The starting design was a 93-residue helical minibinder set against a DUF2267 domain-containing protein from Actinoplanes.

Target sequence: MDIADLLAGVQRGARLPGHRESLRVVSGVTGALADVLPSRASELLTPHLPAEVRSRLHGRVRTETPATCRGFLDRITTILYVDEPDNAFLARVVLGQLNTALRVLSPAAFAHLVAPDLRPLLRSGRPAVARTPARSPLLTAQVRVPTVTPAPRTQVA

Starting binder: MSQEELYEEMFEFIEKAEKRAYEVIDEVEDDEEYIQLLILFNFLDTLEDVIENEIENGGEDGAEEIYNKAIEYSKEQQPGAEELVKKGFELIN

A model of the two together, with the target as the first chain:
């Protein structure tokens, strides 16, 4: 993906005044992501980022605890000087554009390396399984029923 | 088997697969295999979501149909998802 397309998408989505602010926002959110992922995942992600973004990612301290949504957003606040709800909004826009642009090693690919409350944000812009807006789950007894499922489809067929 | 029993079996399958994937991913040295496990995790989440949607809508699909729906959703999110998911399952066997 072209860096210009990434920045234009973020500029439009976040209503940013120009290229320099768009690059600052993209680099800040991406840097926060790289900071909270395990170092192996960050090392896999970083080479697939545009060079202009990569050059702004340095001096990171590895964490081994799966990041919570709060921890990730606090990191964005530290880097970009924006508080809630703006830090979450910027994260959704940037991660959504990255998920569109990066095919295999996108933010969504790393969702299980973070705490459950952060996973929806890492999946920004990805299609979700359609949910029927039918009766409220509070009104129905059809709830999740735990059990074993058949073996997955691999070489068996 | 009833739909209720089917869903119970599928959730337990998912739980077992996730447990194995967490065990294997810490030992994998190859980057392609690491990525395949990451994609497998996301597939298992998608599969769980498809099952939950079937429950909410009173669906009557069997396991293979539900699995194939999850594959189709995964293909929209991840190019090459079907092959990557198959490789991920091979790693946890």
């Amino acid at each position: 993906m072209d860096i210009a397309d990434l920045l234009a998408g973020v500029q439009r989505g976040a209503r940013l005044p120009g290229h320099r602010e768009s690059l600052r926002v993209v680099s800040g959110v991406t840097g926060a992501l790289a900071d909270v992922l395990p170092s192996r995942a960050s090392e896999l992600l970083t080479p697939h980022l545009p060079a202009e973004v990569r050059s702004r990612l340095h001096g990171r301290v590895r964490t081994e605890t799966p990041a919570t949504c709060r921890g990730f957003l606090d990191r964005i606040t530290t880097i970009l000087y924006v508080d809630e709800p703006d830090n979450a909004f910027l994260a959704r826009v940037v991660l959504g554009q990255l998920n569109t642009a990066l095919r295999v090693l996108s933010p969504a690919a790393f969702a299980h390396l973070v705490a459950p409350d952060l996973r929806p944000l890492l999946r920004s812009g990805r299609p979700a399984v359609a949910r029927t807006p039918a009766r409220s789950p509070l009104l129905t007894a059809q709830v999740r029923v735990p059990t074993v499922t058949p073996a997955p489809r691999t070489q068996v067929a | 088997m009833s739909q209720e029993e089917l869903y119970e079996e599928m959730f337990e399958f998912i739980e077992k697969a996730e447990k194995r994937a967490y065990e294997v991913i810490d030992e994998v040295e190859d980057d392609e295999e690491y990525i395949q496990l990451l994609i497998l995790f996301n597939f298992l989440d998608t599969l769980e979501d498809v099952i939950e949607n079937e429950i909410e809508n009173g669906g009557e699909d069997g396991a293979e149909e539900i699995y194939n729906k999850a594959i189709e959703y995964s293909k929209e999110q991840q190019p090459g998802a079907e092959e990557l998911v198959k490789k991920g399952f091979e790693l946890i066997n």

All structures and binding outcomes described here were predicted by computation, and none was measured in a laboratory.

The binder's second helix supplied much of the interface. At one end, its Asp31 and Tyr34 met target Arg40 and Leu44. Further along, its Ile35 and Leu38 lay against a hydrophobic patch of target Leu105, Phe110 and Leu113, and its Asp45 engaged target His112 and Arg123. The third helix and the following loop touched the target loops around Arg103 and Arg126, while the first helix reached toward the target's C-terminal tail. Each step altered the current lead, meaning the best design up to that point.

Step 1 introduced E8S and D45L and gave a far poorer predicted binder. Binder Glu8 had rested on target Thr147, while binder Asp45 had hydrogen-bonded to target His112 and formed a salt bridge with target Arg123. Leucine can make neither polar interaction, a plausible cause of the decline. However, the variant could not be placed reliably, and the two replacements were not separated.

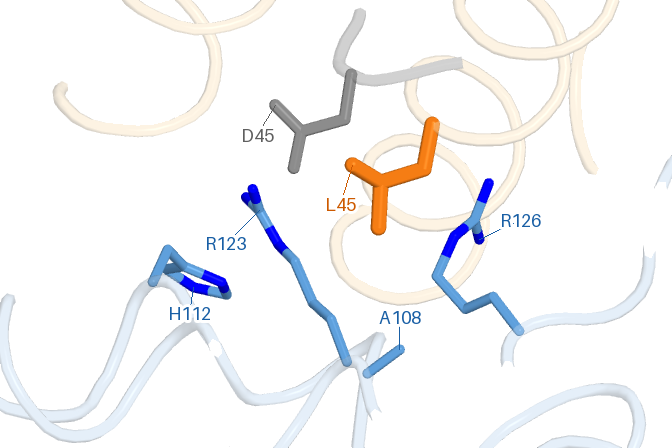
D45L near target Ala108, His112, Arg123 and Arg126, with the old side chain in gray, the new one in orange and target residues in blue. Throughout, dashed lines are the polar contacts of just the one model drawn; the description keeps to bonds found in a majority of the models.

Step 2, E12K with Y34F, left predicted binding about the same, so the starting design stayed. Binder Phe34 lay against target Arg40 and Leu44 as the tyrosine had, suggesting that the hydroxyl was dispensable. Binder position 12 let go of target Thr147, and the shifted pose also lost the salt bridge from binder Glu52 to target Arg144.

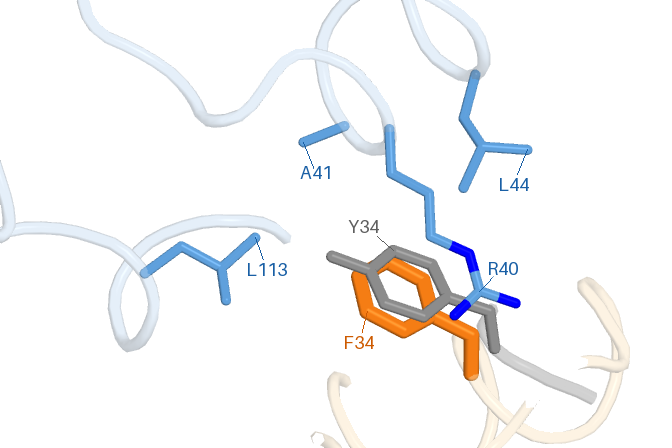
Y34F beside target Arg40, Ala41, Leu44 and Leu113.

In step 3, E8D and L38I were disfavored by the calculation and dropped. Binder Asp8 lost touch with target Thr147, and binder Ile38 kept target Phe110 but traded Leu113 for Ala109. As the binder moved, its Ile35 gained target Leu44, but its Asn42, Asn53 and Gln77 lost hydrogen bonds to target Ala108, Ala130 and Arg126, respectively. Isoleucine branches closer to the backbone than leucine and may have fitted the patch less well.

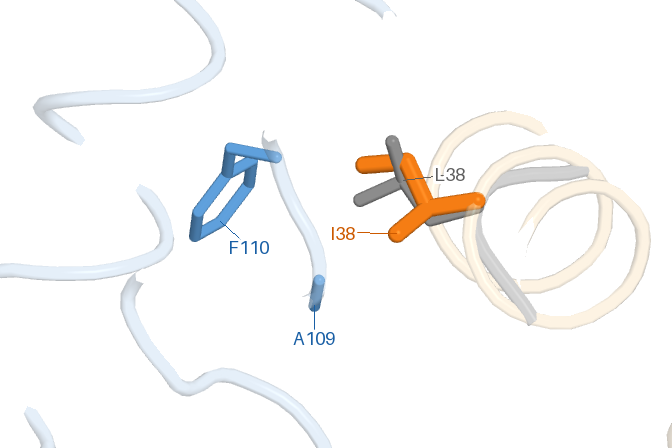
L38I with target Ala109 and Phe110, the old binder overlaid on the new pose.

Step 4 combined L6K with D45A, was predicted to impair binding and was not kept. Binder position 6 had no lasting target contact in either form. The small Ala45 only grazed target His112 and Arg123, and binder Tyr22 also lost its hydrogen bond to that histidine. Together with step 1, this suggested that the site preferred a carboxylate, which can both accept hydrogen bonds and offset arginine's charge.

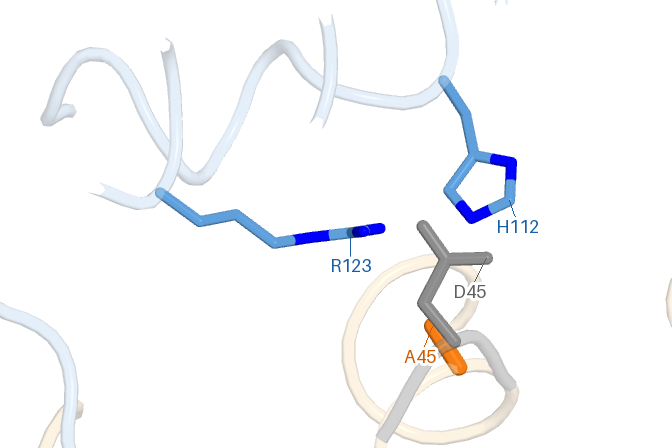
D45A facing target His112 and Arg123.

A21S and N53Q, in step 5, made little computed difference and were set aside. Binder position 21 stayed out of the interface. Binder Asn53 had hydrogen-bonded to the backbone of target Ala130, whereas the longer glutamine leaned on target Val129. In the shifted pose, binder Tyr73 and Gln77 lost hydrogen bonds to target Ala130 and Arg126, so this region appeared to tolerate some rearrangement.

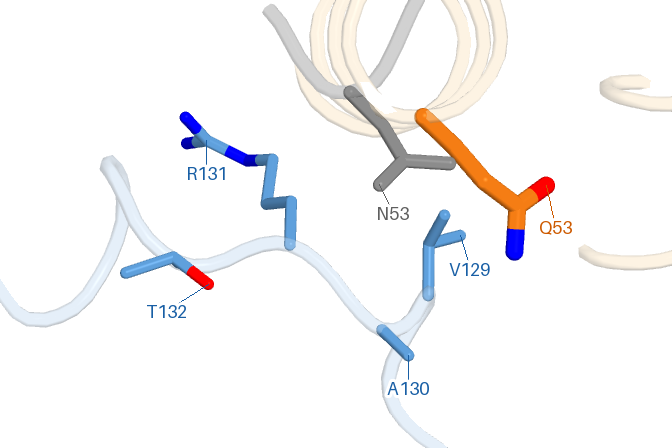
N53Q alongside target Val129, Ala130, Arg131 and Thr132.

Step 6 tried E4F and G58T, which performed like the current lead in silico and did not displace it. Binder position 4 lost a faint contact with target Val145, and binder position 58 engaged the target neither before nor after. The pose moved, and the salt bridge between binder Glu52 and target Arg144 again vanished without evident cost.

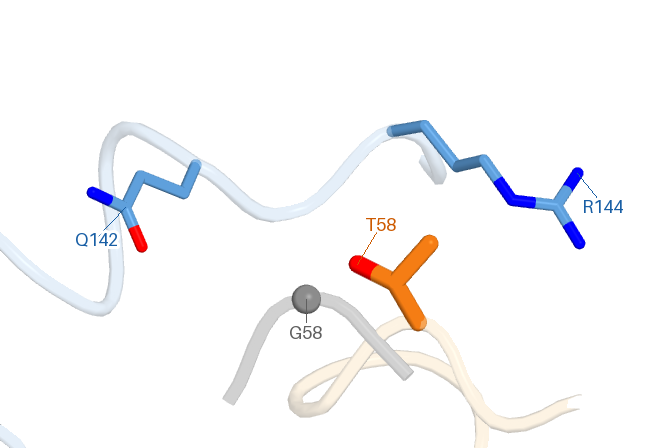
G58T with target Gln142 and Arg144.

In step 7, E56D and P79V gave a better predicted binder, which became the current lead. Binder Val79 still lay against target Arg103 and added a hydrogen bond between their backbones. Proline lacks an amide hydrogen and restricts the chain, so removing it may have allowed this pairing, although neither replacement was tested alone. The shorter binder Asp56 gave up the salt bridge to target Arg131. With the shift in pose, binder Glu52 also lost target Arg144, and binder Asn53 and Tyr73 lost their hydrogen bonds to target Ala130.

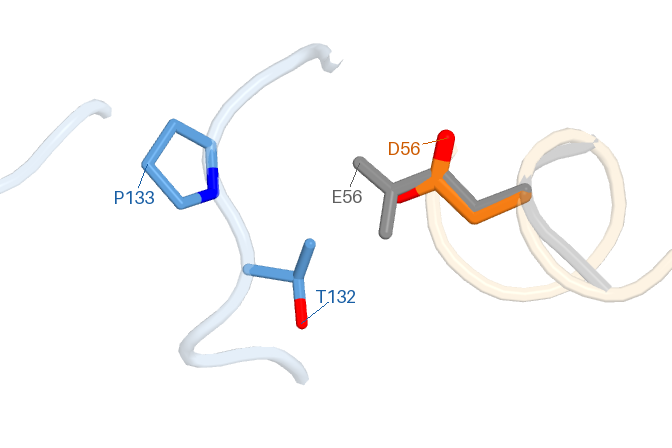
E56D near target Thr132 and Pro133, with the old binder superimposed on the new pose.

Step 8, D56E with G59E, underperformed severely in silico and was discarded. Neither binder position held a stable target contact before or after, so restoring glutamate did not restore its salt bridge. The binder took up a different pose. Its loop may have needed the backbone freedom of Gly59, but the contacts did not explain the result.

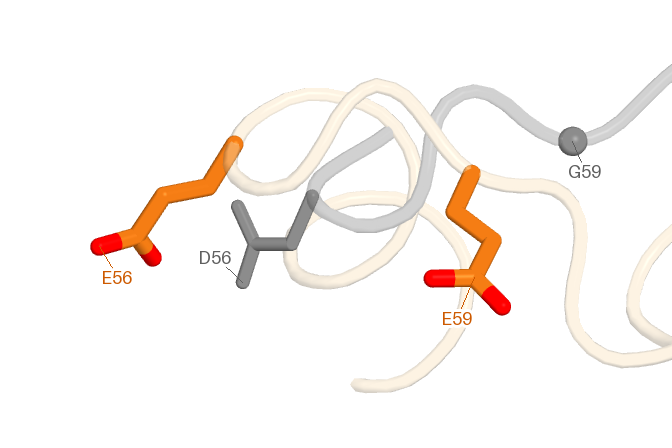
D56E and G59E, with the old binder laid over the new pose and no target residue near enough to draw.

Step 9 brought E29K and Q78T, which were predicted to improve binding and were carried forward. Binder position 29 kept its backbone hydrogen bond to target Arg40 despite the charge reversal. Binder Gln78 had hydrogen-bonded to the backbones of target Arg103 and Val104, whereas Thr78 nestled against that valine in an adjusted pose. Threonine's compact, partly nonpolar side chain may have suited the spot, but its share of the gain was unknown.

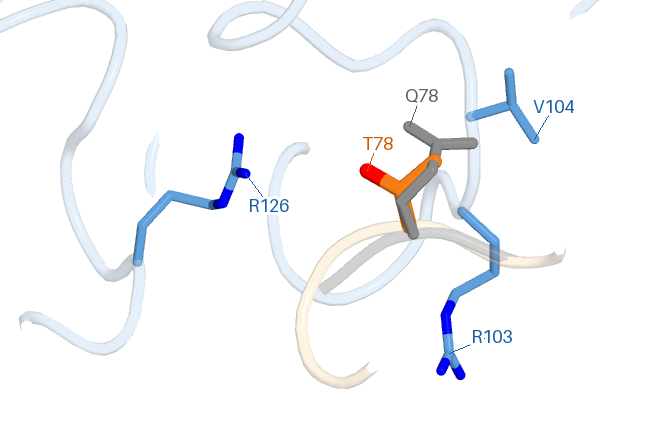
Q78T among target Arg103, Val104 and Arg126.

With F11M and E12V in step 10, predicted binding hardly changed, and the current lead stood. Binder Phe11 had by then settled on target Val148, and binder Glu12 on target Val148 and Thr149. Neither new residue held those contacts, and the shift also cost binder Gln77 its hydrogen bond to target Pro127. Packing against the tail seemed to contribute little.

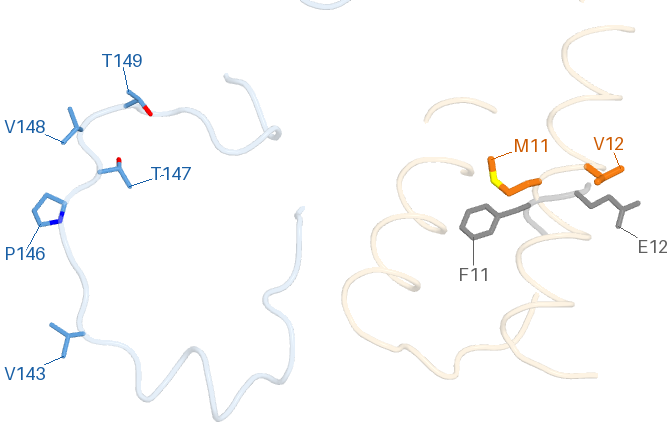
E12V and F11M near target Thr147, Val148 and Thr149.

Step 11 paired E8F with E52D, was computed to be roughly neutral and was not adopted. Binder position 8 lost a glancing touch on target Val148. Binder Glu52, which formed a salt bridge with target Arg131 in the current lead, gave way to an aspartate that paired with target Arg153 as the pose moved. One arginine partner appeared to serve about as well as another.

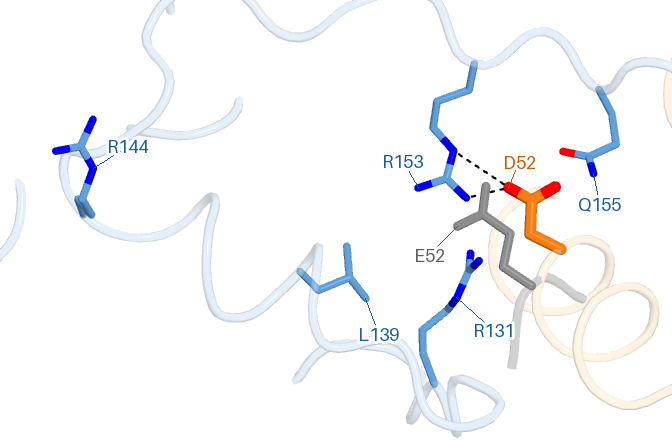
E52D with target Arg131, Arg144 and Arg153.

Y7F and E8D, in step 12, were neither favored nor disfavored by the calculation and were left behind. Binder position 7 remained off the target, and binder Asp8 no longer brushed target Val148 in the shifted pose. That E8D was tolerated here pointed toward L38I as the problem in step 3, though the surrounding sequence differed.

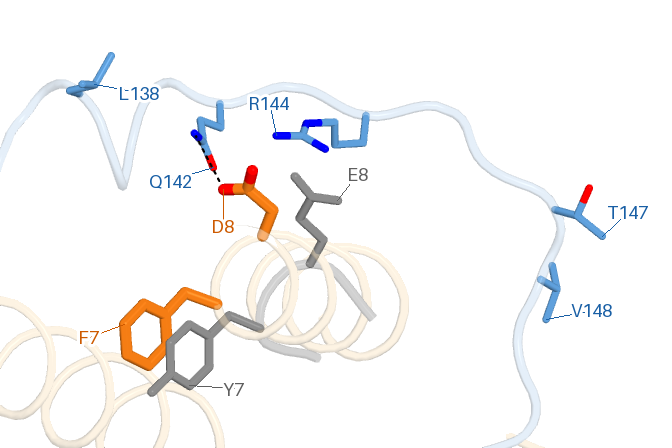
E8D and Y7F with target Arg144, Thr147 and Val148.

Step 13 made E9N and E12L and yielded a comparable predicted binder, leaving the current lead in place. Binder position 9 had no persistent partner in either form, and binder Leu12 lost the glutamate's contacts with target Val148 and Thr149 as the pose changed. Lysine, valine and leucine had now each released the tail from this position without clear penalty.

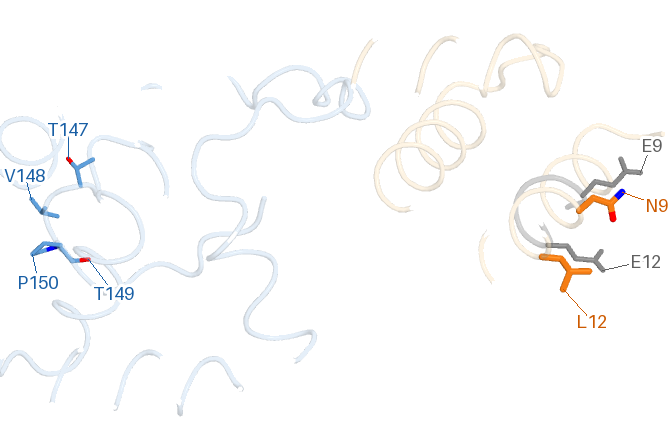
E12L and E9N beside target Thr147, Val148, Thr149 and Pro150.

In step 14, E4K and Q77E had no clear effect on predicted binding and were not retained. Binder position 4 stayed free of the target. Binder Gln77 had touched and hydrogen-bonded to target Arg126 and Pro127. After a shift in pose, Glu77 held only the arginine, through packing and a backbone hydrogen bond. No salt bridge appeared, a reminder that neighboring opposite charges need not pair.

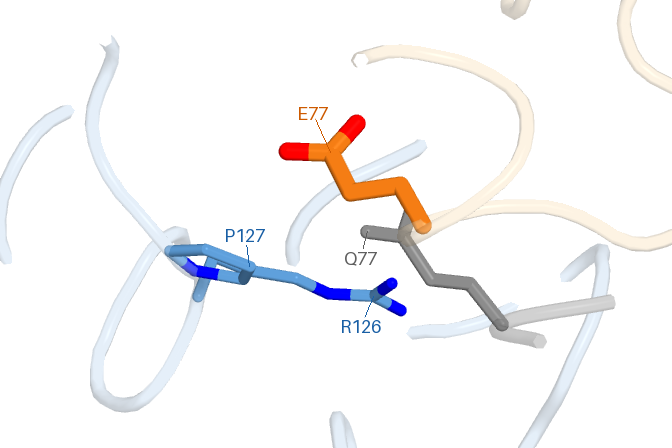
Q77E next to target Arg126 and Pro127.

Step 15, K29W with I55W, roughly matched the current lead in silico and did not replace it. Binder Trp29 preserved the hydrogen bond to target Arg40 as the pose moved, as a bond made through the backbone readily can. Binder Ile55 had only skimmed target Val143, and the bulkier tryptophan found no lasting contact.

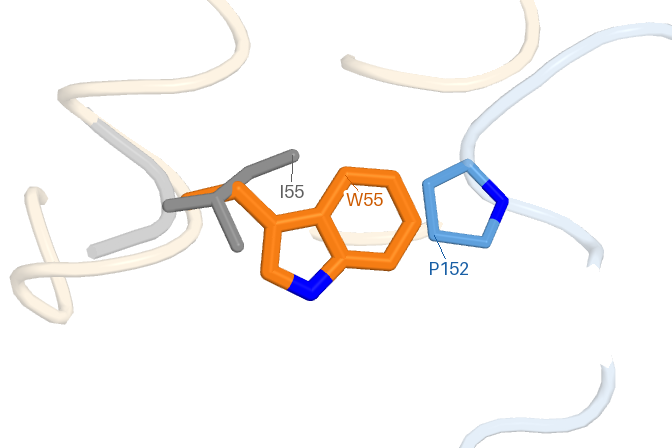
I55W near target Pro152, with the old binder overlaid on the new pose.

E4Q and K29Y followed in step 16, and with predicted binding essentially level, the current lead was kept. The pose shifted, but binder position 4 still had no partner and binder Tyr29 retained the backbone bond to target Arg40. That bond had now survived acidic, basic and aromatic side chains.

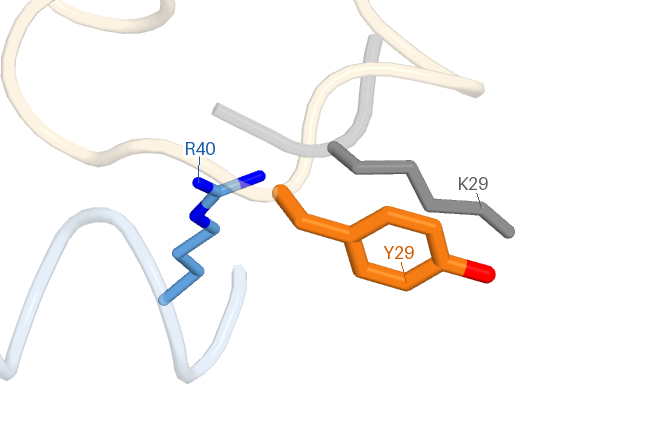
K29Y beside target Arg40.

Step 17 introduced D31I and Y34N, which were computed to be strongly unfavorable and were rejected. Binder Asp31 had formed a salt bridge with target Arg40 and touched target Leu44, and binder Tyr34 had lain against both. No dependable pose emerged for the variant. Losing the charge and the aromatic ring together probably undid this end of the interface, though their separate effects were unknown.

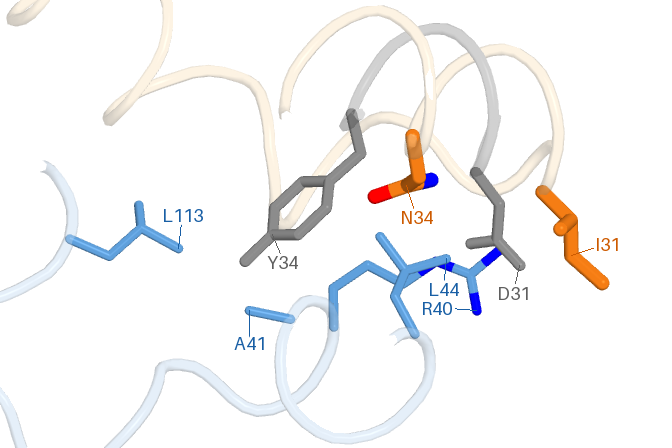
Y34N and D31I with target Arg40, Ala41, Leu44 and Leu113.

In step 18, L47W and Y67E outperformed the current lead in silico and were kept. Neither binder position, in the second and third helices respectively, had a sustained target contact before or after. The pose shifted, and binder Glu52 lost its salt bridge to target Arg131. The contacts did not account for the gain, which may have arisen from altered packing among the binder's own helices.

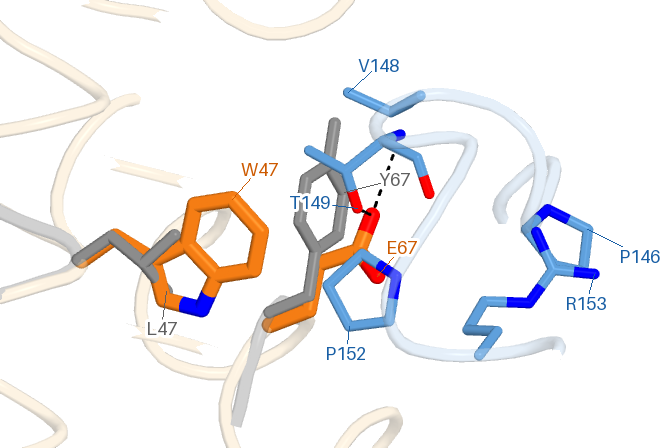
Y67E and L47W with target Pro146, Val148, Thr149, Pro152 and Arg153, the old binder superimposed on the new pose.

That design was the best overall and a far better predicted binder than the start, with a confidently modelled interface. It carried E29K, L47W, E56D, Y67E, Q78T and P79V.

Final binder: MSQEELYEEMFEFIEKAEKRAYEVIDEVKDDEEYIQLLILFNFLDTWEDVIENEIDNGGEDGAEEIENKAIEYSKEQTVGAEELVKKGFELIN

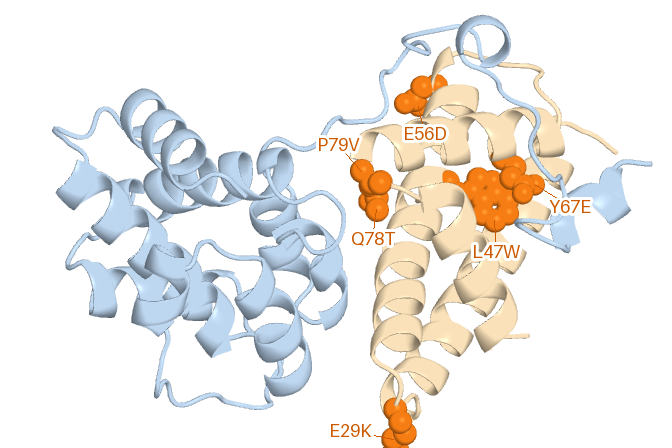
The whole final complex, with the target in pale blue, the binder in pale orange and side chains that differ from the start as orange spheres.

For this target, the predictions favored a second helix that matched each patch with suitable chemistry: acids at binder positions 31 and 45 for target Arg40 and for target His112 and Arg123, an aromatic ring at binder position 34 against target Arg40 and Leu44, and hydrophobic Ile35 and Leu38 against target Leu105, Phe110 and Leu113. Binder Tyr22 and Phe41 also met target His112, and binder Asp49, Val50 and Tyr73 met target Val129, although these, like Ile35, were never varied. In the binder loop facing target Arg103 and Val104, the favored designs had a compact threonine at 78 and a valine at 79 whose backbone could pair with the target's.

Because replacements came in pairs, these preferences remained inferences. The predictions argued against nonpolar residues at binder position 45, against stripping the acid and ring from positions 31 and 34 together, and more tentatively against isoleucine at 38 or losing Gly59. They showed little preference among side chains at binder position 29 or at the first-helix positions facing the target's tail.